Editing a minibinder against a DUF2750 domain-containing protein

The surface covered by the binder was a patch of loops and strands bordered by a helix, with acidic and basic side chains set among small nonpolar ones. It belonged to the target, a DUF2750 domain-containing protein from Paracoccaceae. None of these binders was made or assayed, and every structure and outcome was computed.

Target sequence: MKQDYVKNALQAAGFCGIDEDGGVIFARVAAQAPEFRVEAHEGGWRLVLPWNVRPPEEAMEDWNARMGVARMEIRQGEAALVMPWGGAEDLPRWAALAAEAEAHFIRWRRGRRPAEGM

Starting minibinder, 72 residues: RIVLSEEDLEDFLEYLSKEDLEELIREAERALSKEELFNIVQNFLERKGYPRSQSSIFYQMYRVFVEKKFNQ

Co-folded model of the target and the binder:
């Protein structure tokens, strides 16, 4: 509904790669960051960062118990970080949570953990 | 030189053909900076017509390529 408001909020927060396609708004937290989307959900908007990984259920439960508002969900068979859009003031928190989720989940590529992960 | 571990190769081949992955690696080896490498990888997704929903796996490929090429 108010895609211009969302796009302006993302721009003002310093996000980049802002684009709209099919009623979904796309952006990146930084120039070389993974693309996330803002999409309509239950009369509002939500932030979604898909991960093409399948962490064990325990790892997802551990994250969800600790983080509260930004949850890891399975979408179409793969994990995604999801947070309700609560307004422009939530965007720095989204950026921080996205970075922490990346650090937490990058190790869970299909089939294996690295033996010497640093 | 970008030489993938067996684990990374298996992961990426779930999403790309072997031919596409080899082509992407050849293009990535030409990059002179992390910014150029990122653009090569993301433009490859668009050029080959991969779904936009797969930009996360392409970002993960970029991270692996950065590590192999720039030791970061």
């Amino acid at each position: 509904m108010k895609q211009d408001y969302v796009k302006n909020a993302l721009q003002a927060a310093g996000f980049c790669g802002i684009d709209e396609d099919g009623g979904v708004i796309f952006a990146r937290v930084a120039a070389q960051a993974p693309e996330f989307r803002v999409e309509a959900h239950e009369g509002g908007w939500r932030l979604v960062l898909p991960w093409n990984v399948r962490p064990p259920e325990e790892a997802m439960e551990d994250w969800n118990a600790r983080m509260g508002v930004a949850r890891m969900e399975i979408r179409q068979g793969e994990a995604a970080l999801v947070m309700p859009w609560g307004g422009a003031e939530d965007l720095p928190r989204w950026a921080a949570l996205a970075a922490e989720a990346e650090a937490h989940f990058i190790r869970w590529r299909r089939g294996r953990r690295p033996a010497e992960g640093m | 030189r970008i030489v993938l571990s067996e684990e990374d190769l298996e992961d990426f081949l779930e999403y790309l053909s072997k031919e596409d992955l080899e082509e992407l690696i050849r293009e990535a080896e030409r990059a002179l900076s992390k910014e150029e490498l990122f653009n090569i990888v993301q433009n490859f997704l668009e050029r080959k017509g991969y779904p936009r929903s797969q930009s996360s796996i392409f970002y993960q490929m970029y991270r692996v390529f950065v590590e192999k090429k720039f030791n970061q």

In the starting model, the binder's fourth helix supplied much of the interface. Its Ser56 and Ile57 hydrogen-bonded to target Pro50 and Asn52, while its Tyr59 and Arg63 converged on target Glu102. In the preceding loop, binder Arg52 formed salt bridges with target Asp19 and Glu35. The first and third helices added further contacts. Each mutant was compared with the parent, meaning the best design up to that point, and all edits were in the binder.

The first mutant was Q54V+Y59H. Loop residue Gln54 had only grazed target Asn52, whereas Tyr59 had rested against target Ala33 and Pro34 and hydrogen-bonded to Glu102. The pair was predicted to be very harmful, and the binder could no longer be placed reliably on the target. Histidine is shorter than tyrosine and may have been unable to serve both the loop and the glutamate.

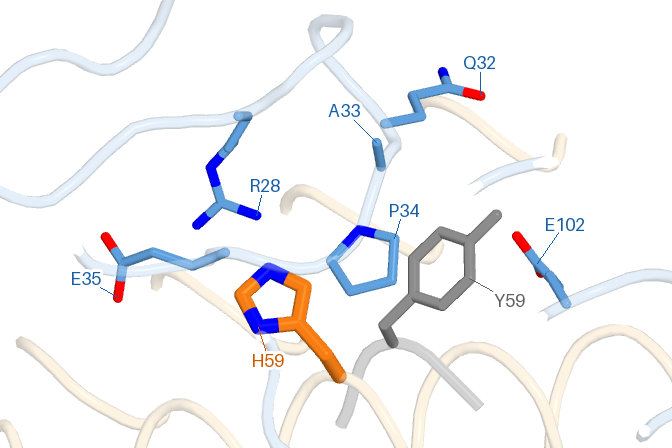
Y59H is shown near target Ala33, Pro34 and Glu102, with the old side chain gray, the new one orange and target residues blue. Throughout, dashed lines are the polar contacts of just the one model drawn; the text follows the consensus of the predictions, so the two can differ.

S55K+Y59H combined the same histidine with an edit at Ser55, which had lightly brushed target Glu35. This too came out as very harmful in the prediction. No dependable binding arrangement emerged, so any attraction between the lysine and that glutamate was apparently insufficient.

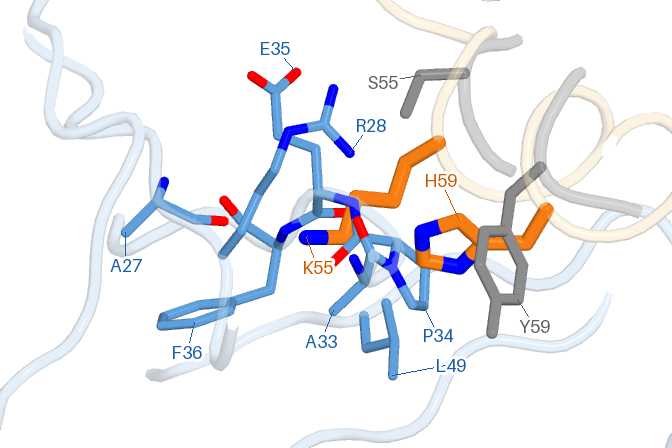
S55K+Y59H is overlaid on the parent's pose near target Arg28, Pro34 and Glu35.

E7L+Q54V+Y59H added a first-helix edit to the first mutant's pair, replacing Glu7, which had no lasting contact with the target. The predicted effect was again very harmful, with the binder's position uncertain. Suspicion fell on Y59H, the edit common to all three mutants.

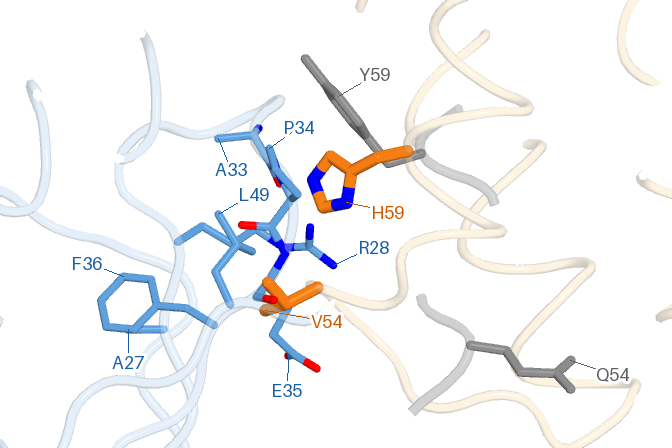
Q54V and Y59H are superimposed on the parent's pose beside target Ala33, Pro34, Glu35 and Leu49.

Y59H+Q60F changed the tyrosine and its neighbour Gln60, which had skimmed target Trp51, Asn52, Val53 and Arg109. It was predicted to be harmful. Without a trustworthy model of the complex, the phenylalanine's effect could not be separated from the loss of the tyrosine.

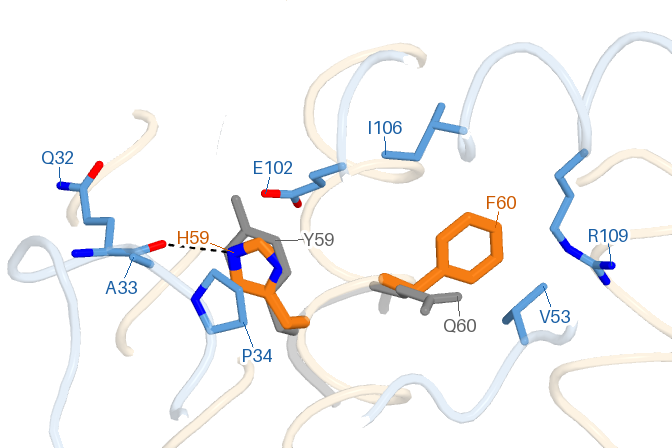
Y59H+Q60F appears with target Pro34, Val53, Glu102 and Arg109.

E14K+Y59Q+V64E put glutamine in the tyrosine's place. Glu14 had made no stable target contact, and Val64 had just reached target Arg109. The combination was predicted to be harmful and gave no reliable placement. Glutamine can form hydrogen bonds but has no ring to lay against a proline, a possible cause alongside the two changes in charge.

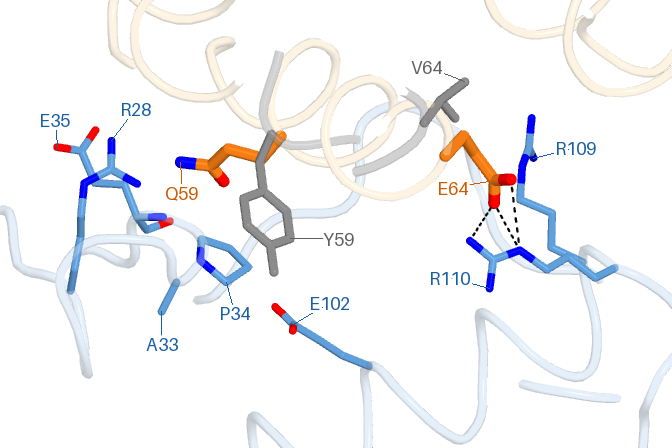
Y59Q and V64E are drawn with target Pro34, Glu102, Arg109 and Arg110.

E7L+L45R+Q60F was also made from the starting design. Neither Glu7 nor third-helix Leu45 had steadily engaged the target, and Gln60 had only its glancing contacts. This mutant was predicted to be very helpful and became the parent. Leu7 lay against target Arg109, Phe60 against target Val53 and Arg109, and Arg45 found no regular partner. Binder Ser56 also gained contact with target Pro50 and hydrogen bonds with Asn52. An arginine has a hydrocarbon stem and a flat end group, so leucine and phenylalanine plausibly suited this patch, although no single edit could be credited. Both had appeared earlier alongside Y59H, which may have masked their value.

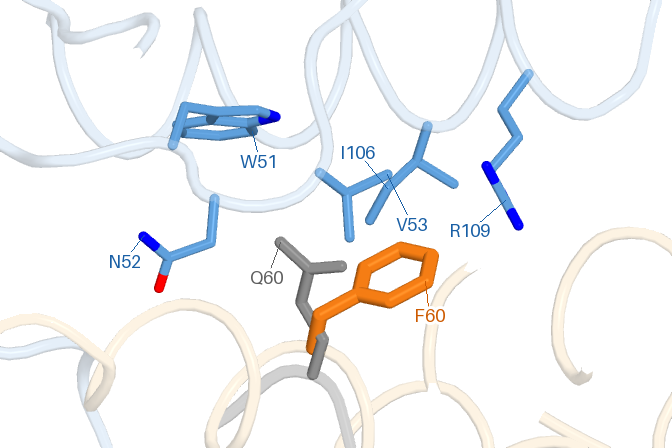
Q60F is shown among target Trp51, Asn52, Val53, Ile106 and Arg109.

R1N+Y59H altered the new parent at Arg1, which had no persistent contact, and at Tyr59, still bridging target Ala33, Pro34 and Glu102. A harmful effect was predicted. His59 kept the alanine and proline contacts but lost the hydrogen bond to the glutamate. Since Asn1 did not engage the target either, that missing bond was the likeliest explanation.

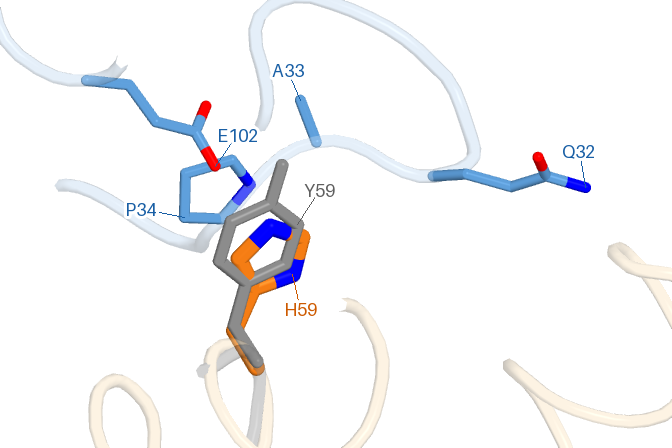
Y59H is seen beside target Gln32, Ala33, Pro34 and Glu102.

F38Y+E67I replaced third-helix Phe38, which had leaned on target Ala31 and Gln32, and fourth-helix Glu67, which had formed a salt bridge with target Arg110. Together the edits were predicted to be very harmful, leaving no credible bound position. Isoleucine could not preserve the charge pair, and the added hydroxyl may have fitted poorly against the target loop. Either could have been responsible.

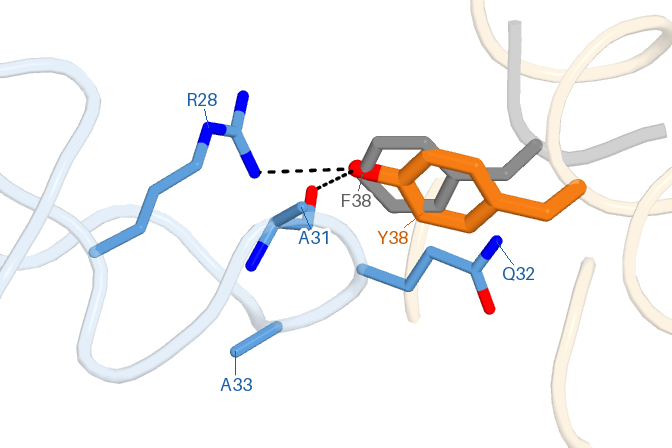
F38Y is pictured with target Arg28, Ala31, Gln32 and Ala33.

F12M+Y15F lay in the first helix. Phe12 had no consistent target contact, while Tyr15 had sat against target Asn52 and hydrogen-bonded to its backbone. The pair was predicted to be helpful, and both edits were carried into the parent. Phe15 stayed against the asparagine without the hydrogen bond, Met12 remained outside the interface, and binder Asp11 gained contact with target Val53. The ring seemed to matter more than the hydroxyl, perhaps because a hydroxyl must give up water to bond at an interface. Met12 might also have adjusted how the helix sat.

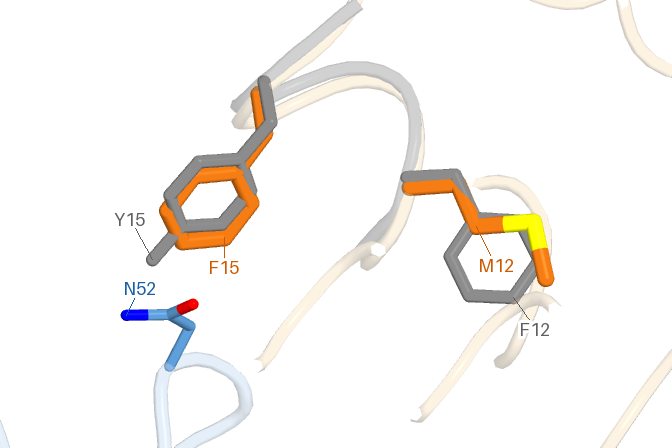
F12M+Y15F is displayed with target Asn52.

S55K+Y59H was then applied to this parent, in which Ser55 had faint contact with target Glu35 and Asn52 and Tyr59 had its usual partners. It was predicted to be very harmful. Lys55 formed a salt bridge with target Glu35 but also came close to the positive charge of target Arg28, and His59 again lacked the bond to target Glu102. The repulsion and the lost bond probably outweighed the new charge pair.

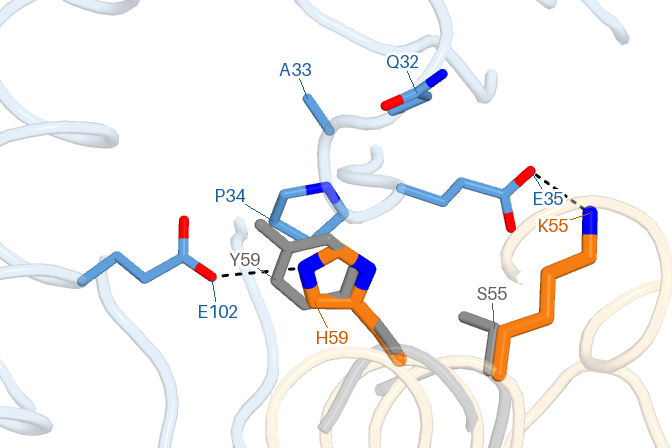
S55K+Y59H is shown near target Ala33, Pro34, Glu35 and Glu102.

F15Y+Y59H returned the hydroxyl to the ring beside target Asn52 and replaced the tyrosine facing target Glu102. The prediction marked it as harmful. Tyr15 recovered its hydrogen bond to the target backbone, while His59 held only target Ala33 and Pro34. A bond restored at one site did not appear to repay a bond lost at the other.

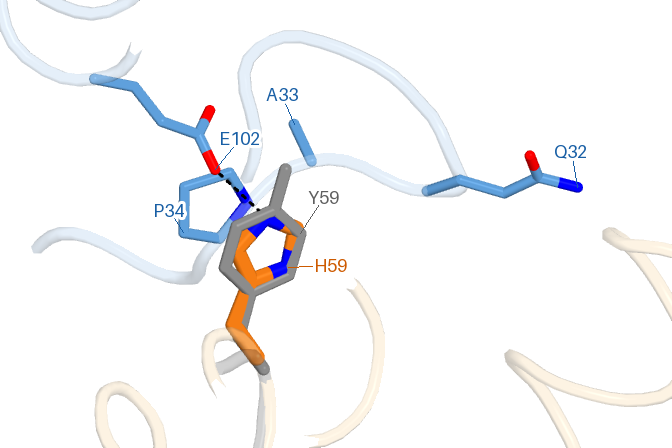
Y59H appears against target Gln32, Ala33, Pro34 and Glu102.

F15Y+Q54V+Y59H extended that pair to Gln54, at the fringe of target Asn52. This set was likewise predicted to be harmful. Val54 stayed marginal, Tyr15 bonded to target Glu78 as well as Asn52, and binder Tyr62 gained a hydrogen bond to target Gln32. His59 still missed target Glu102, suggesting that where a hydrogen bond formed mattered more than adding others.

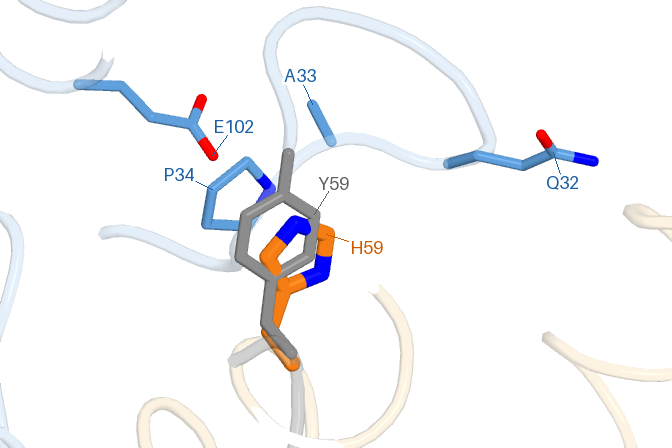
Target Gln32, Ala33, Pro34 and Glu102 are drawn around Y59H.

L7E+F15Y+Q42M changed Leu7, which had rested on target Arg109, Phe15, which had covered target Asn52, and Gln42, which had hydrogen-bonded to target Arg28. The computed effect was very harmful, and the binder shifted. Glu7 paired with target Arg112, Tyr15 bonded to target Glu78, and Met42 scarcely reached target Arg28. The binder's own Glu35 met target Gln32, but its Asp11 left target Val53, and its Ser53 and Ser56 lost backbone hydrogen bonds to target Asn52. The new polar partners may have drawn the binder out of position once methionine had removed the bond to the arginine.

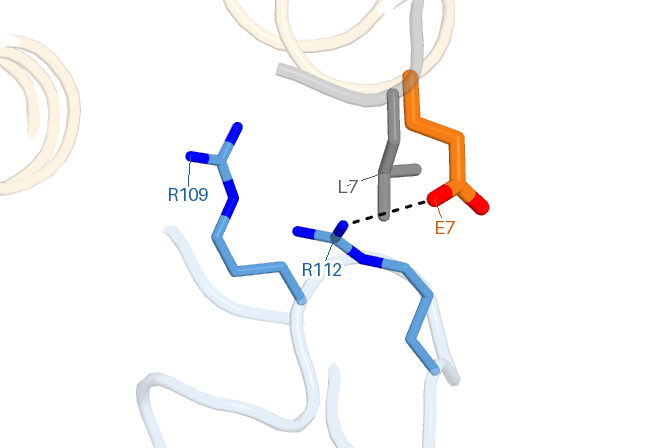
L7E is shown with target Arg109 and Arg112.

F15L+R63K exchanged the ring on target Asn52 and the arginine paired with target Glu102 for chemically similar residues. It was predicted to be very harmful. Lys63 kept the salt bridge, but Leu15 had no steady hold on the target, and binder Ser56 lost its contacts with target Asn52. New contacts elsewhere, with target Arg28, Gln32 and Trp51, did not make up the difference. Leucine may have been too short to replace the ring, though the lysine could also have contributed.

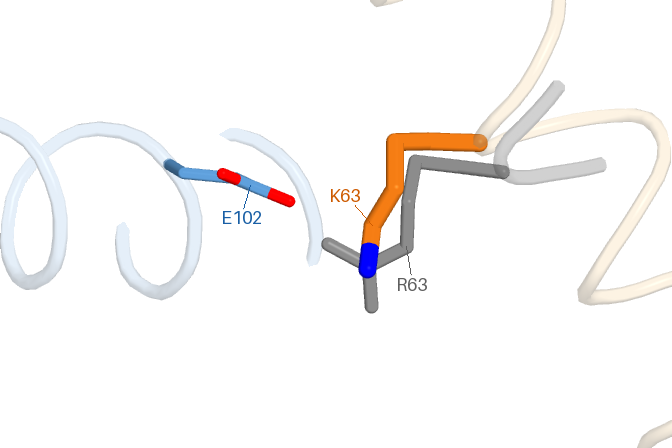
R63K is pictured beside target Glu102.

D8S+R63K+E67Y edited residues that had formed salt bridges with target Arg109, Glu102 and Arg110, respectively. A very harmful result was predicted. Lys63 retained its partner, but Ser8 and Tyr67 found none, and the binder moved. Its Leu7 slid from target Arg109 to Val53 and its Leu4 met target Ile106, while its Asp11 and Ser56 no longer lay against target Val53 and Pro50. The two acidic side chains had probably helped keep the helices aligned with the target's arginines.

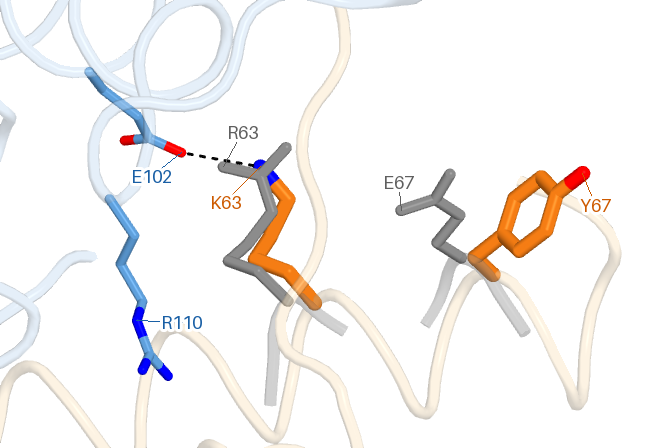
R63K and E67Y appear with target Glu102 and Arg110.

L7F+D8N+R63P replaced Leu7 and Asp8, the nonpolar and charged partners of target Arg109, along with Arg63, the partner of target Glu102. These edits were predicted to be very harmful, and no convincing complex was obtained. Asparagine and proline carry no charge, and proline tends to break helices, so lost salt bridges and a distorted fourth helix were both plausible causes. The effect of the bulkier Phe7 remained unknown.

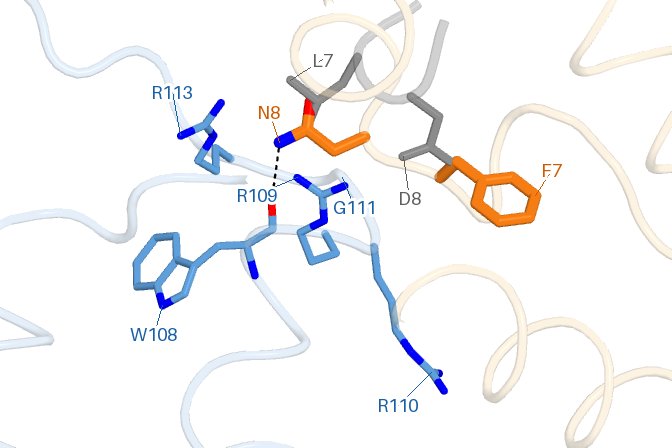
L7F and D8N are shown near target Trp108, Arg109, Arg110 and Arg113.

The best design overall carried E7L+F12M+Y15F+L45R+Q60F, a set predicted to be very helpful relative to the start, and its interface was modelled with confidence.

Final sequence: RIVLSELDLEDMLEFLSKEDLEELIREAERALSKEELFNIVQNFRERKGYPRSQSSIFYFMYRVFVEKKFNQ

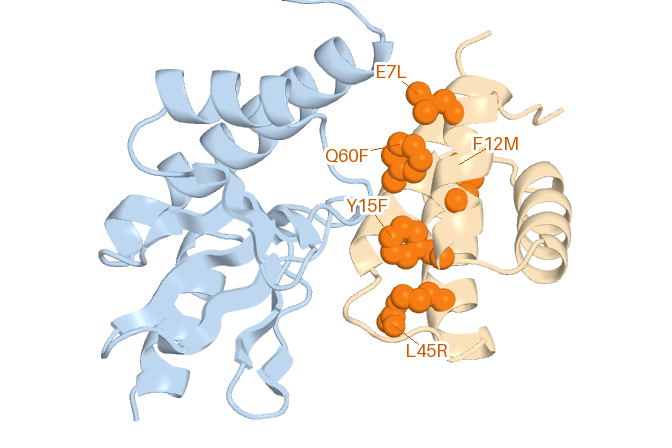
The whole final complex is shown with the target pale blue, the binder pale orange and the side chains that differ from the start as orange spheres.

The predictions favored a binder with tyrosine at position 59, its ring on target Ala33 and Pro34 and its hydroxyl within reach of Glu102. Around target Arg109 and Val53 they favored nonpolar Leu7 and Phe60 together with acidic Asp8 and Asp11. Target Asn52 was best served by an aromatic ring at binder position 15, preferably phenylalanine alongside Met12, and by hydrogen bonds from binder Ser53, Ser56 and Ile57. Binder Phe38 and Gln42 held the target loop from Arg28 to Gln32. Matched charges completed the interface: binder Arg52 with target Asp19 and Glu35, binder Arg63 with target Glu102, and binder Glu67 with target Arg110.

Because edits always came in groups, each preference remained an inference. Within that limit, the predictions favored avoiding histidine or glutamine at binder position 59, lysine at 55, leucine at 15, tyrosine at 38, methionine at 42, lysine or proline at 63, and neutral replacements for the acids at 8 and 67.